Client: My target is a BT-3987-like N-terminal domain-containing protein from Alistipes: MNMGKKFVLFLTFVCMAGFVACDGDGDADYGFGKIYMPQAMQSGGLNNSYTVPSGDGEYTYNFRVTDSHVKAILGVTRSGKLSDAKGFSVSIYTSDAETAAAVSQFGGEAMPSDFYEPLPQSVTVPSGQAGEVFYLEIPRSTLSDPAHAGKKYVLAVGISNPSAYELAETGTVTAVIVDVDALNDIVKTL

The starting design is a 66-residue minibinder: QTLAGRVFQLQLLVNAYARESAEARRLFRRMARRYKAELAKEPPSPEKEFLGEILDEILEELDAMD

Modelled complex:
């Protein structure tokens, strides 16, 4: 196990979990019951941007549409096999500081607090499931309001306070970027 | 978006939406098979093995719903 810092971490991870992927230089530890947001997992951890809309069809879009809302799909996932999955919960939060950092990194502007419904305070993943979805919900009347035309709105959404397992060192904050015009264009056709 | 990110997103979509319709399950099965084909092109690694196991479990779950 003592072949170097990176190699030692990789071997320890594999030995403890027996099957989970290790990213030797990556920011995520998939095999040790780490909790992530799948939407924050891009090209190796530092790019946590999540643009809405994305996808090309009803079940591949990263959002769902109801009569009253557009629901950007977010989630929480535990690394490891489903057969080993115990239930857990996490708190969901936003942060003005993280949002400002995301705006600085990715462009756009901070999402107005009246643009979306309050996020759920927590999400629970039942035993036997690796993860669970939660939503950033935008009223359709708000999304289509001309006041928002041309905007790219950014909101950092994070997870904290896991009831079990551990948060990953990265991939626990998603920089949600809503391209208002692109989203309206798709929603009109649905 | 990385292949790992796509696999984890698919896992969430299956959990949330696969029970809605047979059409959803057919699409998710097609996606899982496509990701397995992409993954097969990667050299052997613990990450490859892990992602492959997730995709196999997704396909098993989809079959159990049918």
């Amino acid at each position: 196990m003592n072949m170097g810092k990176k190699f030692v971490l990789f071997l320890t991870f594999v030995c403890m979990a027996g099957f989970v992927a290790c990213d030797g230089d990556g920011d995520a530890d998939y095999g040790f019951g780490k909790i992530y947001m799948p939407q924050a997992m891009q090209s190796g951890g530092l790019n946590n941007s999540y643009t809405v809309p994305s996808g090309d069809g009803e079940y591949t879009y990263n959002f769902r549409v109801t009569d009253s809302h557009v629901k950007a799909i977010l989630g929480v996932t535990r690394s490891g096999k489903l057969s080993d999955a115990k239930g857990f919960s996490v708190s969901i939060y936003t942060s003005d500081a993280e949002t400002a950092a995301a705006v600085s990194q990715f462009g756009g502007e901070a999402m107005p607090s009246d643009f979306y419904e309050p996020l759920p305070q927590s999400v629970t993943v039942p035993s036997g499931q690796a993860g669970e979805v939660f939503y950033l919900e935008i009223p359709r009347s708000t999304l289509s309001d001309p006041a928002h035309a041309g905007k790219k709105y950014v909101l950092a959404v994070g997870i904290s306070n896991p009831s079990a397992y551990e948060l990953a060192e990265t991939g626990t904050v998603t920089a949600v970027i809503v391209d208002v015009d692109a989203l309206n264009d798709i929603v009109k056709t649905l | 978006q990385t292949l790992a990110g796509r696999v984890f997103q698919l896992q969430l979509l299956v959990n949330a939406y696969a029970r809605e319709s047979a059409e959803a399950r057919r699409l998710f099965r097609r996606m899982a098979r496509r990701y397995k084909a992409e993954l097969a092109k990667e050299p052997p690694s613990p990450e490859k093995e892990f992602l492959g196991e997730i995709l196999d479990e997704i396909l098993e779950e989809l079959d159990a719903m049918d």

How does it sit?

Consultant: Its first helix lays Phe8 against the target's Pro38 and Met41, and Leu13 and Tyr17 against the target's Ile73, while binder Glu20 forms a salt bridge with target Arg64. The second helix gathers around target Tyr59, and the third rests Phe50 on target Tyr30 and Ser79. All structures and binding outcomes here are computed, not measured.

Client: What does glutamate in place of Phe8 do?

Consultant: Predicted binding is much weaker. The ring covers target Pro38 and Met41, whereas the glutamate variant has no reliable placement. A charge probably suits this nonpolar patch poorly.

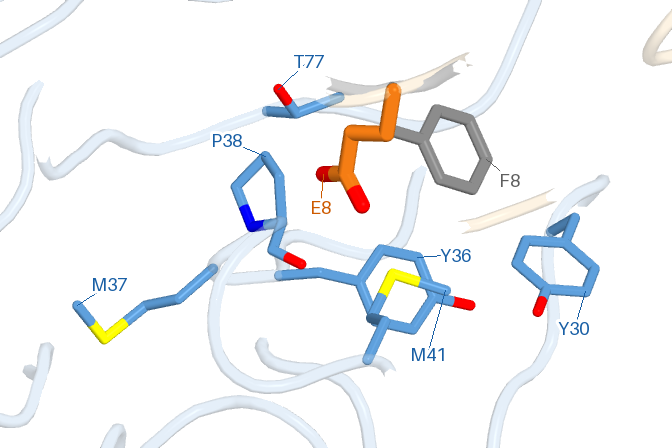
Glutamate (orange) in place of Phe8 (gray), overlaid on the parent's pose, with target Pro38 and Met41 in blue. Dashes in these pictures mark polar contacts in a single prediction; a bond that most other predictions lack is treated as absent in the text.

Client: And tryptophan in place of Leu13?

Consultant: It far outperforms the start in silico and becomes the parent, the design that mutations build on. Leucine touches target Ile73; tryptophan lies against target Thr60 and hydrogen-bonds to its backbone, which leucine's side chain cannot do. The binder shifts, adding a backbone hydrogen bond between its Ala16 and target Arg64.

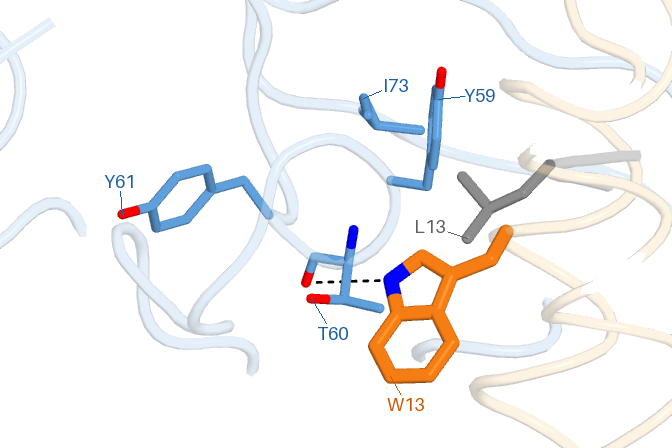
Tryptophan in place of Leu13, near target Thr60 and Ile73.

Client: What about tryptophan in place of Ala16, along the same helix?

Consultant: That is predicted to weaken binding sharply. Alanine sits against target Ile73 and Arg64, and with tryptophan no dependable pose emerges, suggesting too little room.

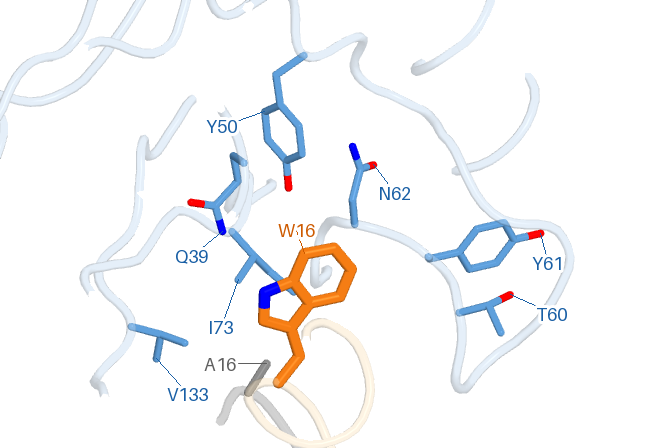
Tryptophan in place of Ala16, near target Ile73 and Val133.

Client: Tyrosine in place of Phe8?

Consultant: It underperforms the parent badly in silico. The ring keeps target Pro38 and Met41 but trades Tyr36 for Thr77 and Ser79. The binder moves, and its Gln11 loses a hydrogen bond to target Tyr36. As with glutamate, added polarity seems unwelcome.

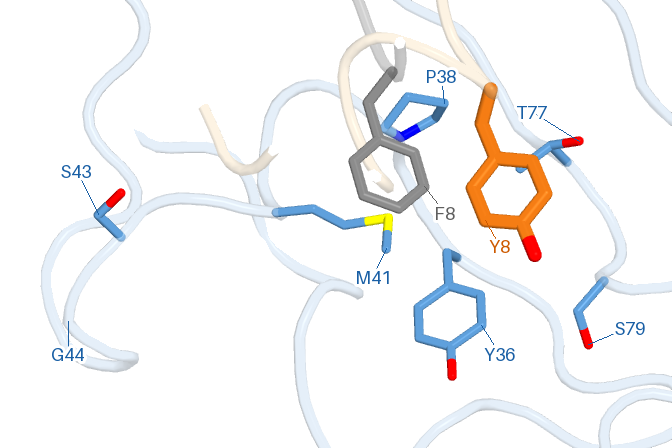
Tyrosine in place of Phe8, near target Tyr36, Pro38 and Met41.

Client: How does isoleucine in place of Ala16 fare?

Consultant: Predicted binding is far weaker. Isoleucine still meets target Arg64 and Ile73, but the backbone hydrogen bond goes, and binder Tyr17 loses both residues as the pose changes. The extra bulk may displace the helix.

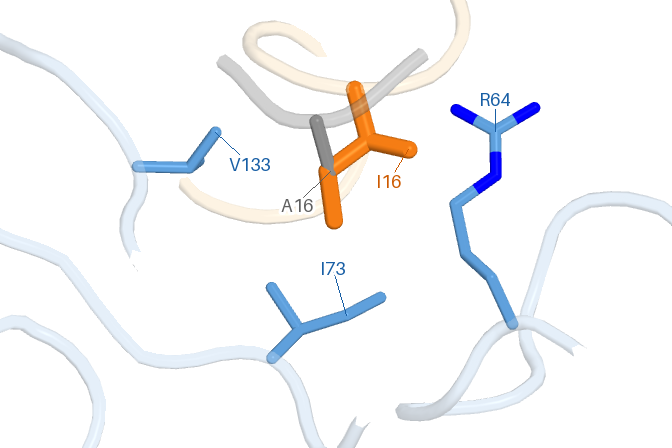
Isoleucine in place of Ala16, near target Arg64 and Ile73.

Client: And tyrosine in place of Ala16?

Consultant: This mutation greatly weakens predicted binding. Tyrosine hydrogen-bonds to target Arg64 and reaches beyond Ile73 to Val133 and Tyr135, so its contacts alone don't explain the drop. Taken together, the three replacements suggest this position needs to stay small.

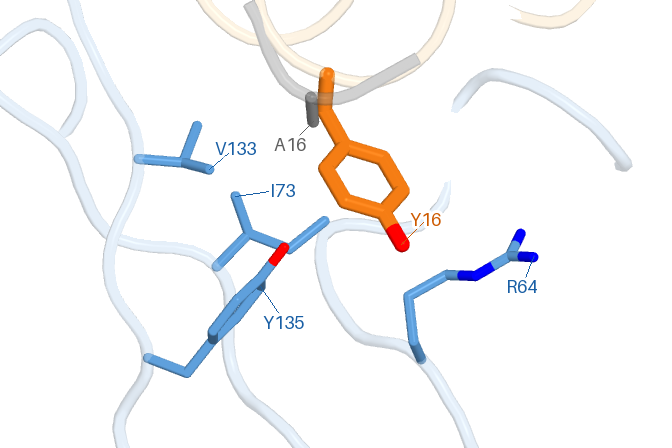
Tyrosine in place of Ala16, near target Arg64, Val133 and Tyr135.

Client: In the third helix, what about methionine in place of Phe50?

Consultant: Predicted binding is about the same, so the parent stays. The side chain leaves target Tyr30 and Ser79 for target Phe10, Val14 and Phe19, apparently an even exchange of packing.

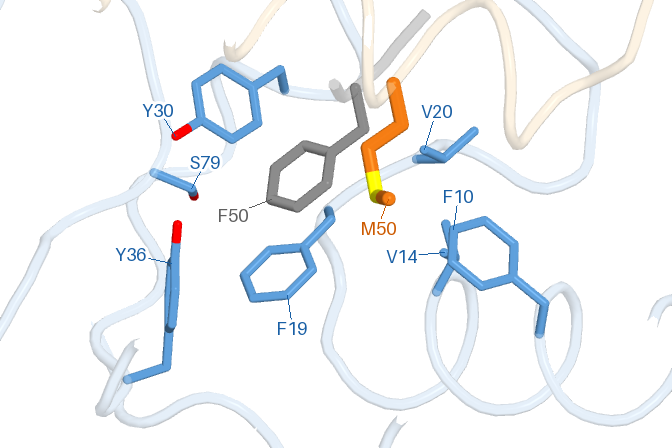
Methionine in place of Phe50, with target Phe10, Val14, Phe19 and Tyr30.

Client: Leucine in place of Gln9, in the first helix?

Consultant: It matches the parent in silico. Glutamine only grazes target Ser54, while leucine rests on target Gln42. Binder Trp13 gains packing but loses its hydrogen bond, changes that may cancel.

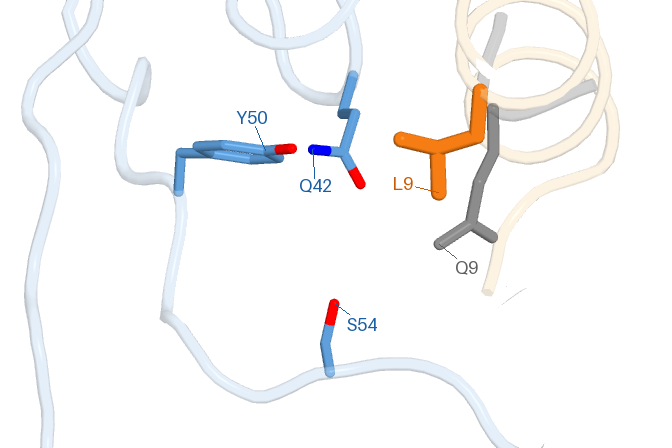
Leucine in place of Gln9, near target Gln42 and Ser54.

Client: Tryptophan in place of Phe50?

Consultant: This step leaves predicted binding essentially unchanged. The larger ring exchanges target Tyr30 and Ser79 for Phe19, with no evident benefit.

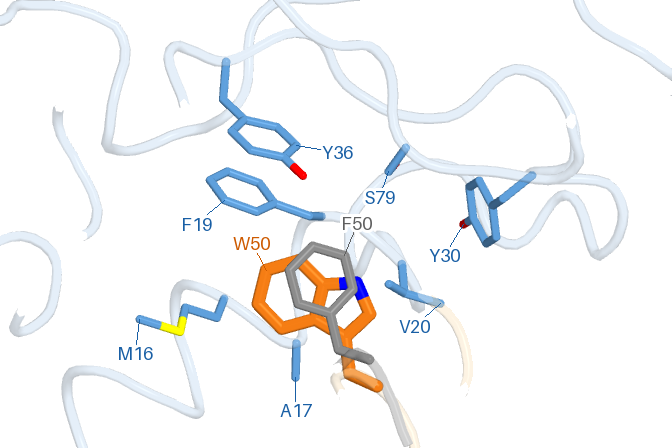
Tryptophan in place of Phe50, with target Phe19, Tyr30 and Ser79.

Client: What happens with tyrosine in place of Gln11?

Consultant: Binding is predicted to weaken greatly. From the first helix, glutamine hydrogen-bonds to target Tyr36 and lies against Pro38 and Thr77. Tyrosine bonds to the backbone of target Gly131 instead, in an altered pose. The slimmer amide probably fits the original site better.

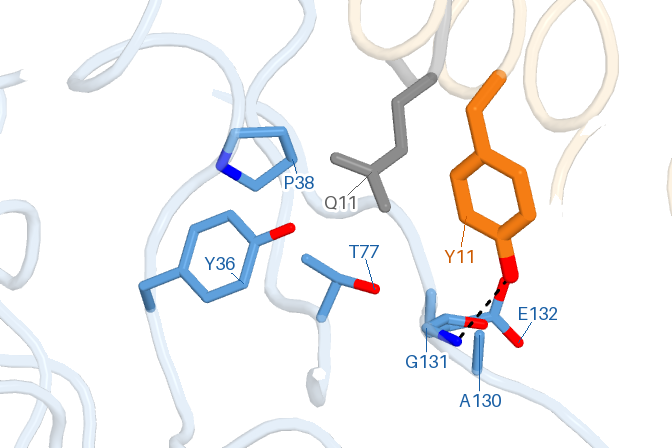
Tyrosine in place of Gln11, with target Tyr36 and Gly131.

Client: Leucine in place of Pro46, in the third helix?

Consultant: The two are level in silico. Proline touches target Tyr30 and leucine finds no lasting partner, so that contact looks dispensable.

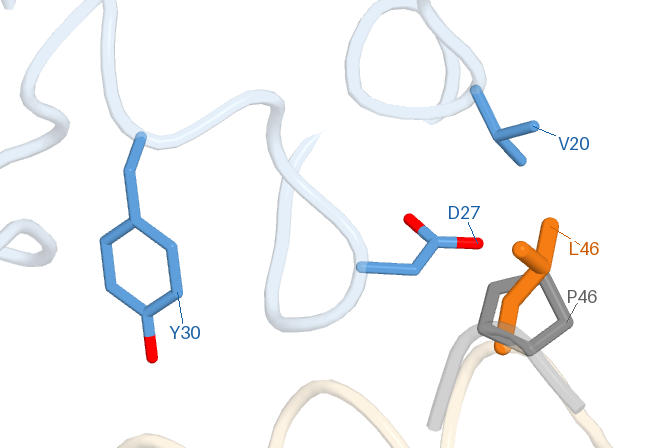
Leucine in place of Pro46, near target Tyr30.

Client: And arginine in place of Phe50?

Consultant: Predicted binding holds steady. Arginine gives up the packing against target Tyr30 and Ser79, merely brushing the former. Since even a charge is tolerated, this position likely contributes little.

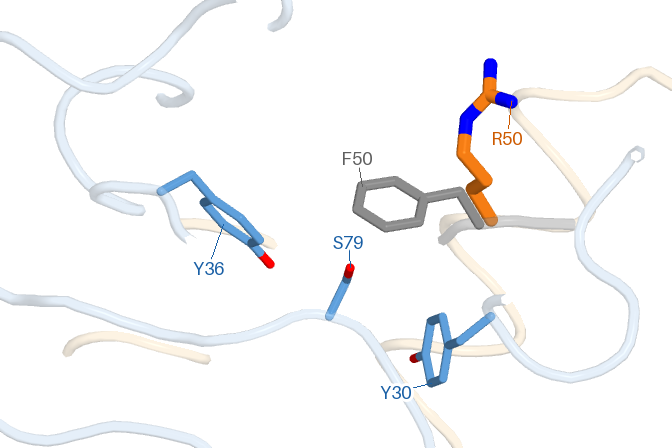
Arginine in place of Phe50, near target Tyr30 and Ser79.

Client: What of lysine in place of Arg19, in the first helix?

Consultant: It underperforms by a wide margin in silico. Arginine lies along target Gln129 and forms a salt bridge with Glu132; lysine only hydrogen-bonds to Gln129. The charge is the same, so arginine's reach and forked tip probably matter.

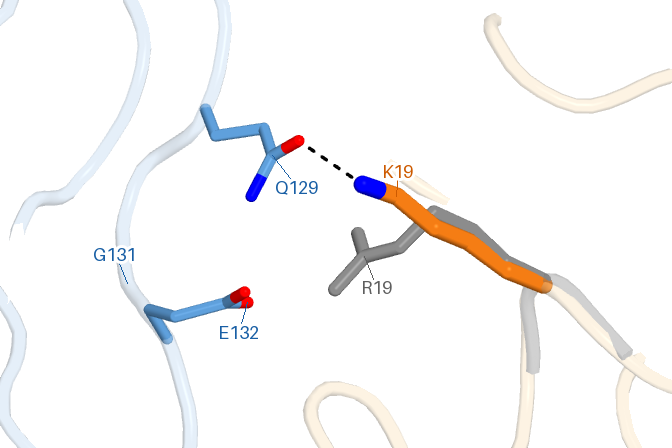
Lysine in place of Arg19, near target Gln129 and Glu132.

Client: Serine in place of Gly5?

Consultant: There is no real change in predicted binding. Early in the first helix, glycine skims target Ser43 and Gly44, and serine is similarly peripheral beside target Gln42.

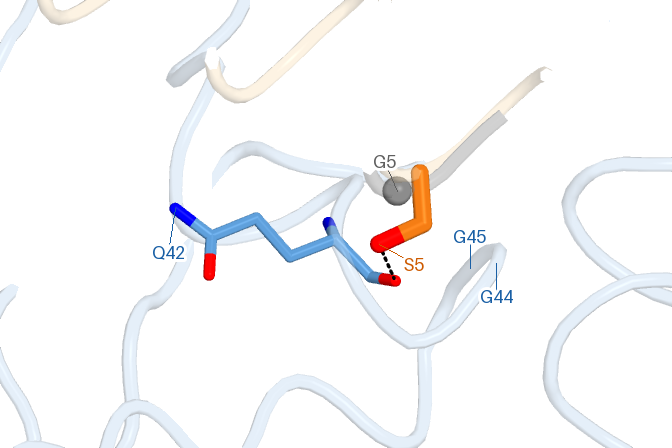
Serine in place of Gly5, near target Gln42 and Gly44.

Client: Threonine in place of Ser21, in the loop after that helix?

Consultant: It performs much like the parent in silico. Serine hydrogen-bonds to target Tyr59, which threonine hardly reaches. Other binder residues around that ring may cover the loss.

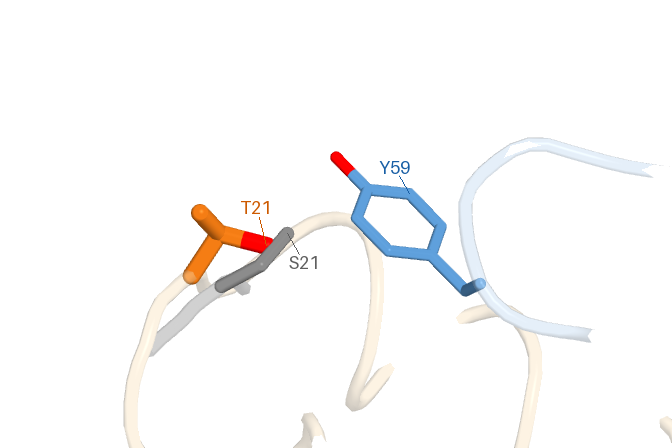
Threonine in place of Ser21, beside target Tyr59.

Client: Methionine in place of Ala24, in the second helix?

Consultant: Predicted binding is comparable. Contact moves from target Tyr59 to Thr60, and the binder resettles. Its Trp13 switches backbone partners and its Tyr17 loses contacts, with no net gain from the longer side chain.

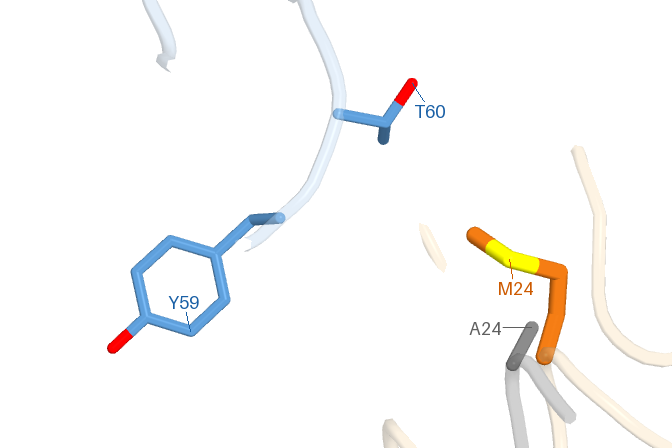
Methionine in place of Ala24, near target Tyr59 and Thr60.

Client: Valine in place of Ile54, in the third helix?

Consultant: This step is neutral in silico, so the parent still carries only the Trp13 mutation. Isoleucine scarcely meets target Tyr36 and valine makes no persistent contact, so there is probably little packing to lose.

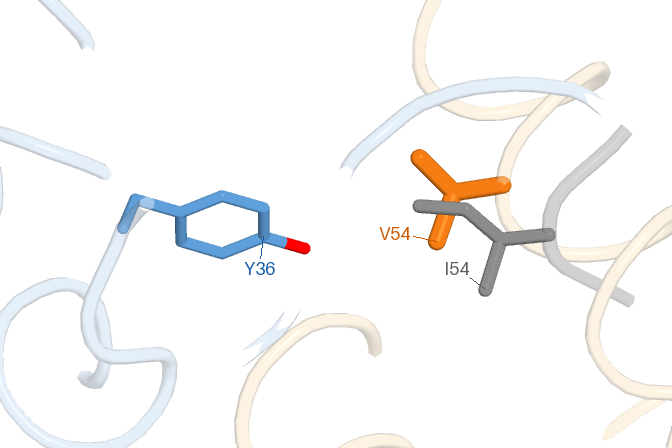
Valine in place of Ile54, near target Tyr36.

Client: Glycine in place of Asn15, in the first helix?

Consultant: It is predicted to strengthen binding and is carried forward. Asparagine hydrogen-bonds to target Thr77 and touches Gly131, while glycine just grazes target Val133. The binder shifts: its Leu12 gains target Pro38, and its Trp13 gains target Tyr59 and bonds to the backbone of Tyr61 instead of Thr60, though binder Tyr17 loses some contacts. Glycine usually destabilizes helices, but removing the side chain may let this one settle better.

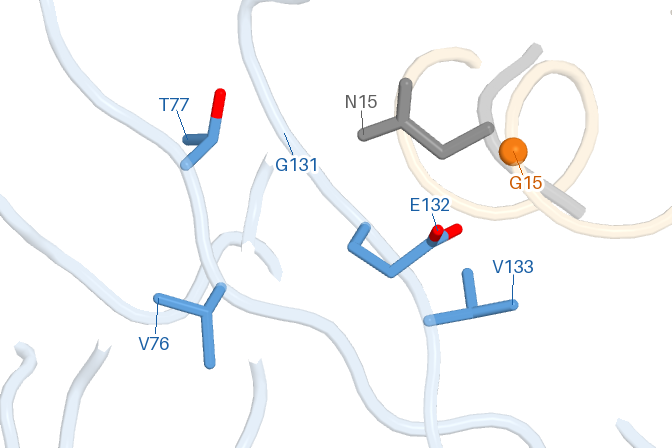
Glycine in place of Asn15, near target Thr77, Gly131 and Val133.

Client: Which design ranks highest overall?

Consultant: The one with tryptophan in place of Leu13 and glycine in place of Asn15, which far outperforms the start in silico: QTLAGRVFQLQLWVGAYARESAEARRLFRRMARRYKAELAKEPPSPEKEFLGEILDEILEELDAMD

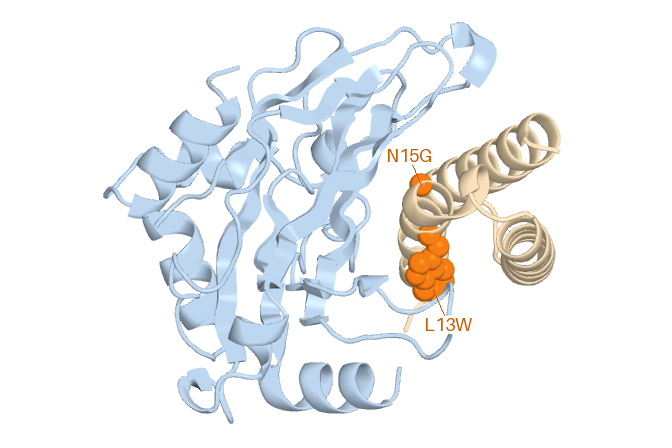
The final complex, with the target pale blue, the binder pale orange and the mutations at positions 13 and 15 as orange spheres.

Client: So what does this target want from a binder?

Consultant: The predictions favor an interface carried by the first helix. They prefer a nonpolar ring at binder position 8 against target Pro38 and Met41, glutamine at 11 for target Tyr36, and tryptophan at 13 along target Tyr59 to Tyr61. They also favor small residues, glycine at 15 and alanine at 16, and arginine at 19 for target Glu132. Binder Tyr17 and Glu20 engage target Arg64, and the second helix surrounds target Tyr59, though these contacts are mostly untested.

The changes to avoid are polarity at 8, tyrosine at 11, bulk at 16 and lysine at 19. Binder positions 5, 9, 21, 24, 46, 50 and 54 tolerate the mutations tried, without any predicted gain.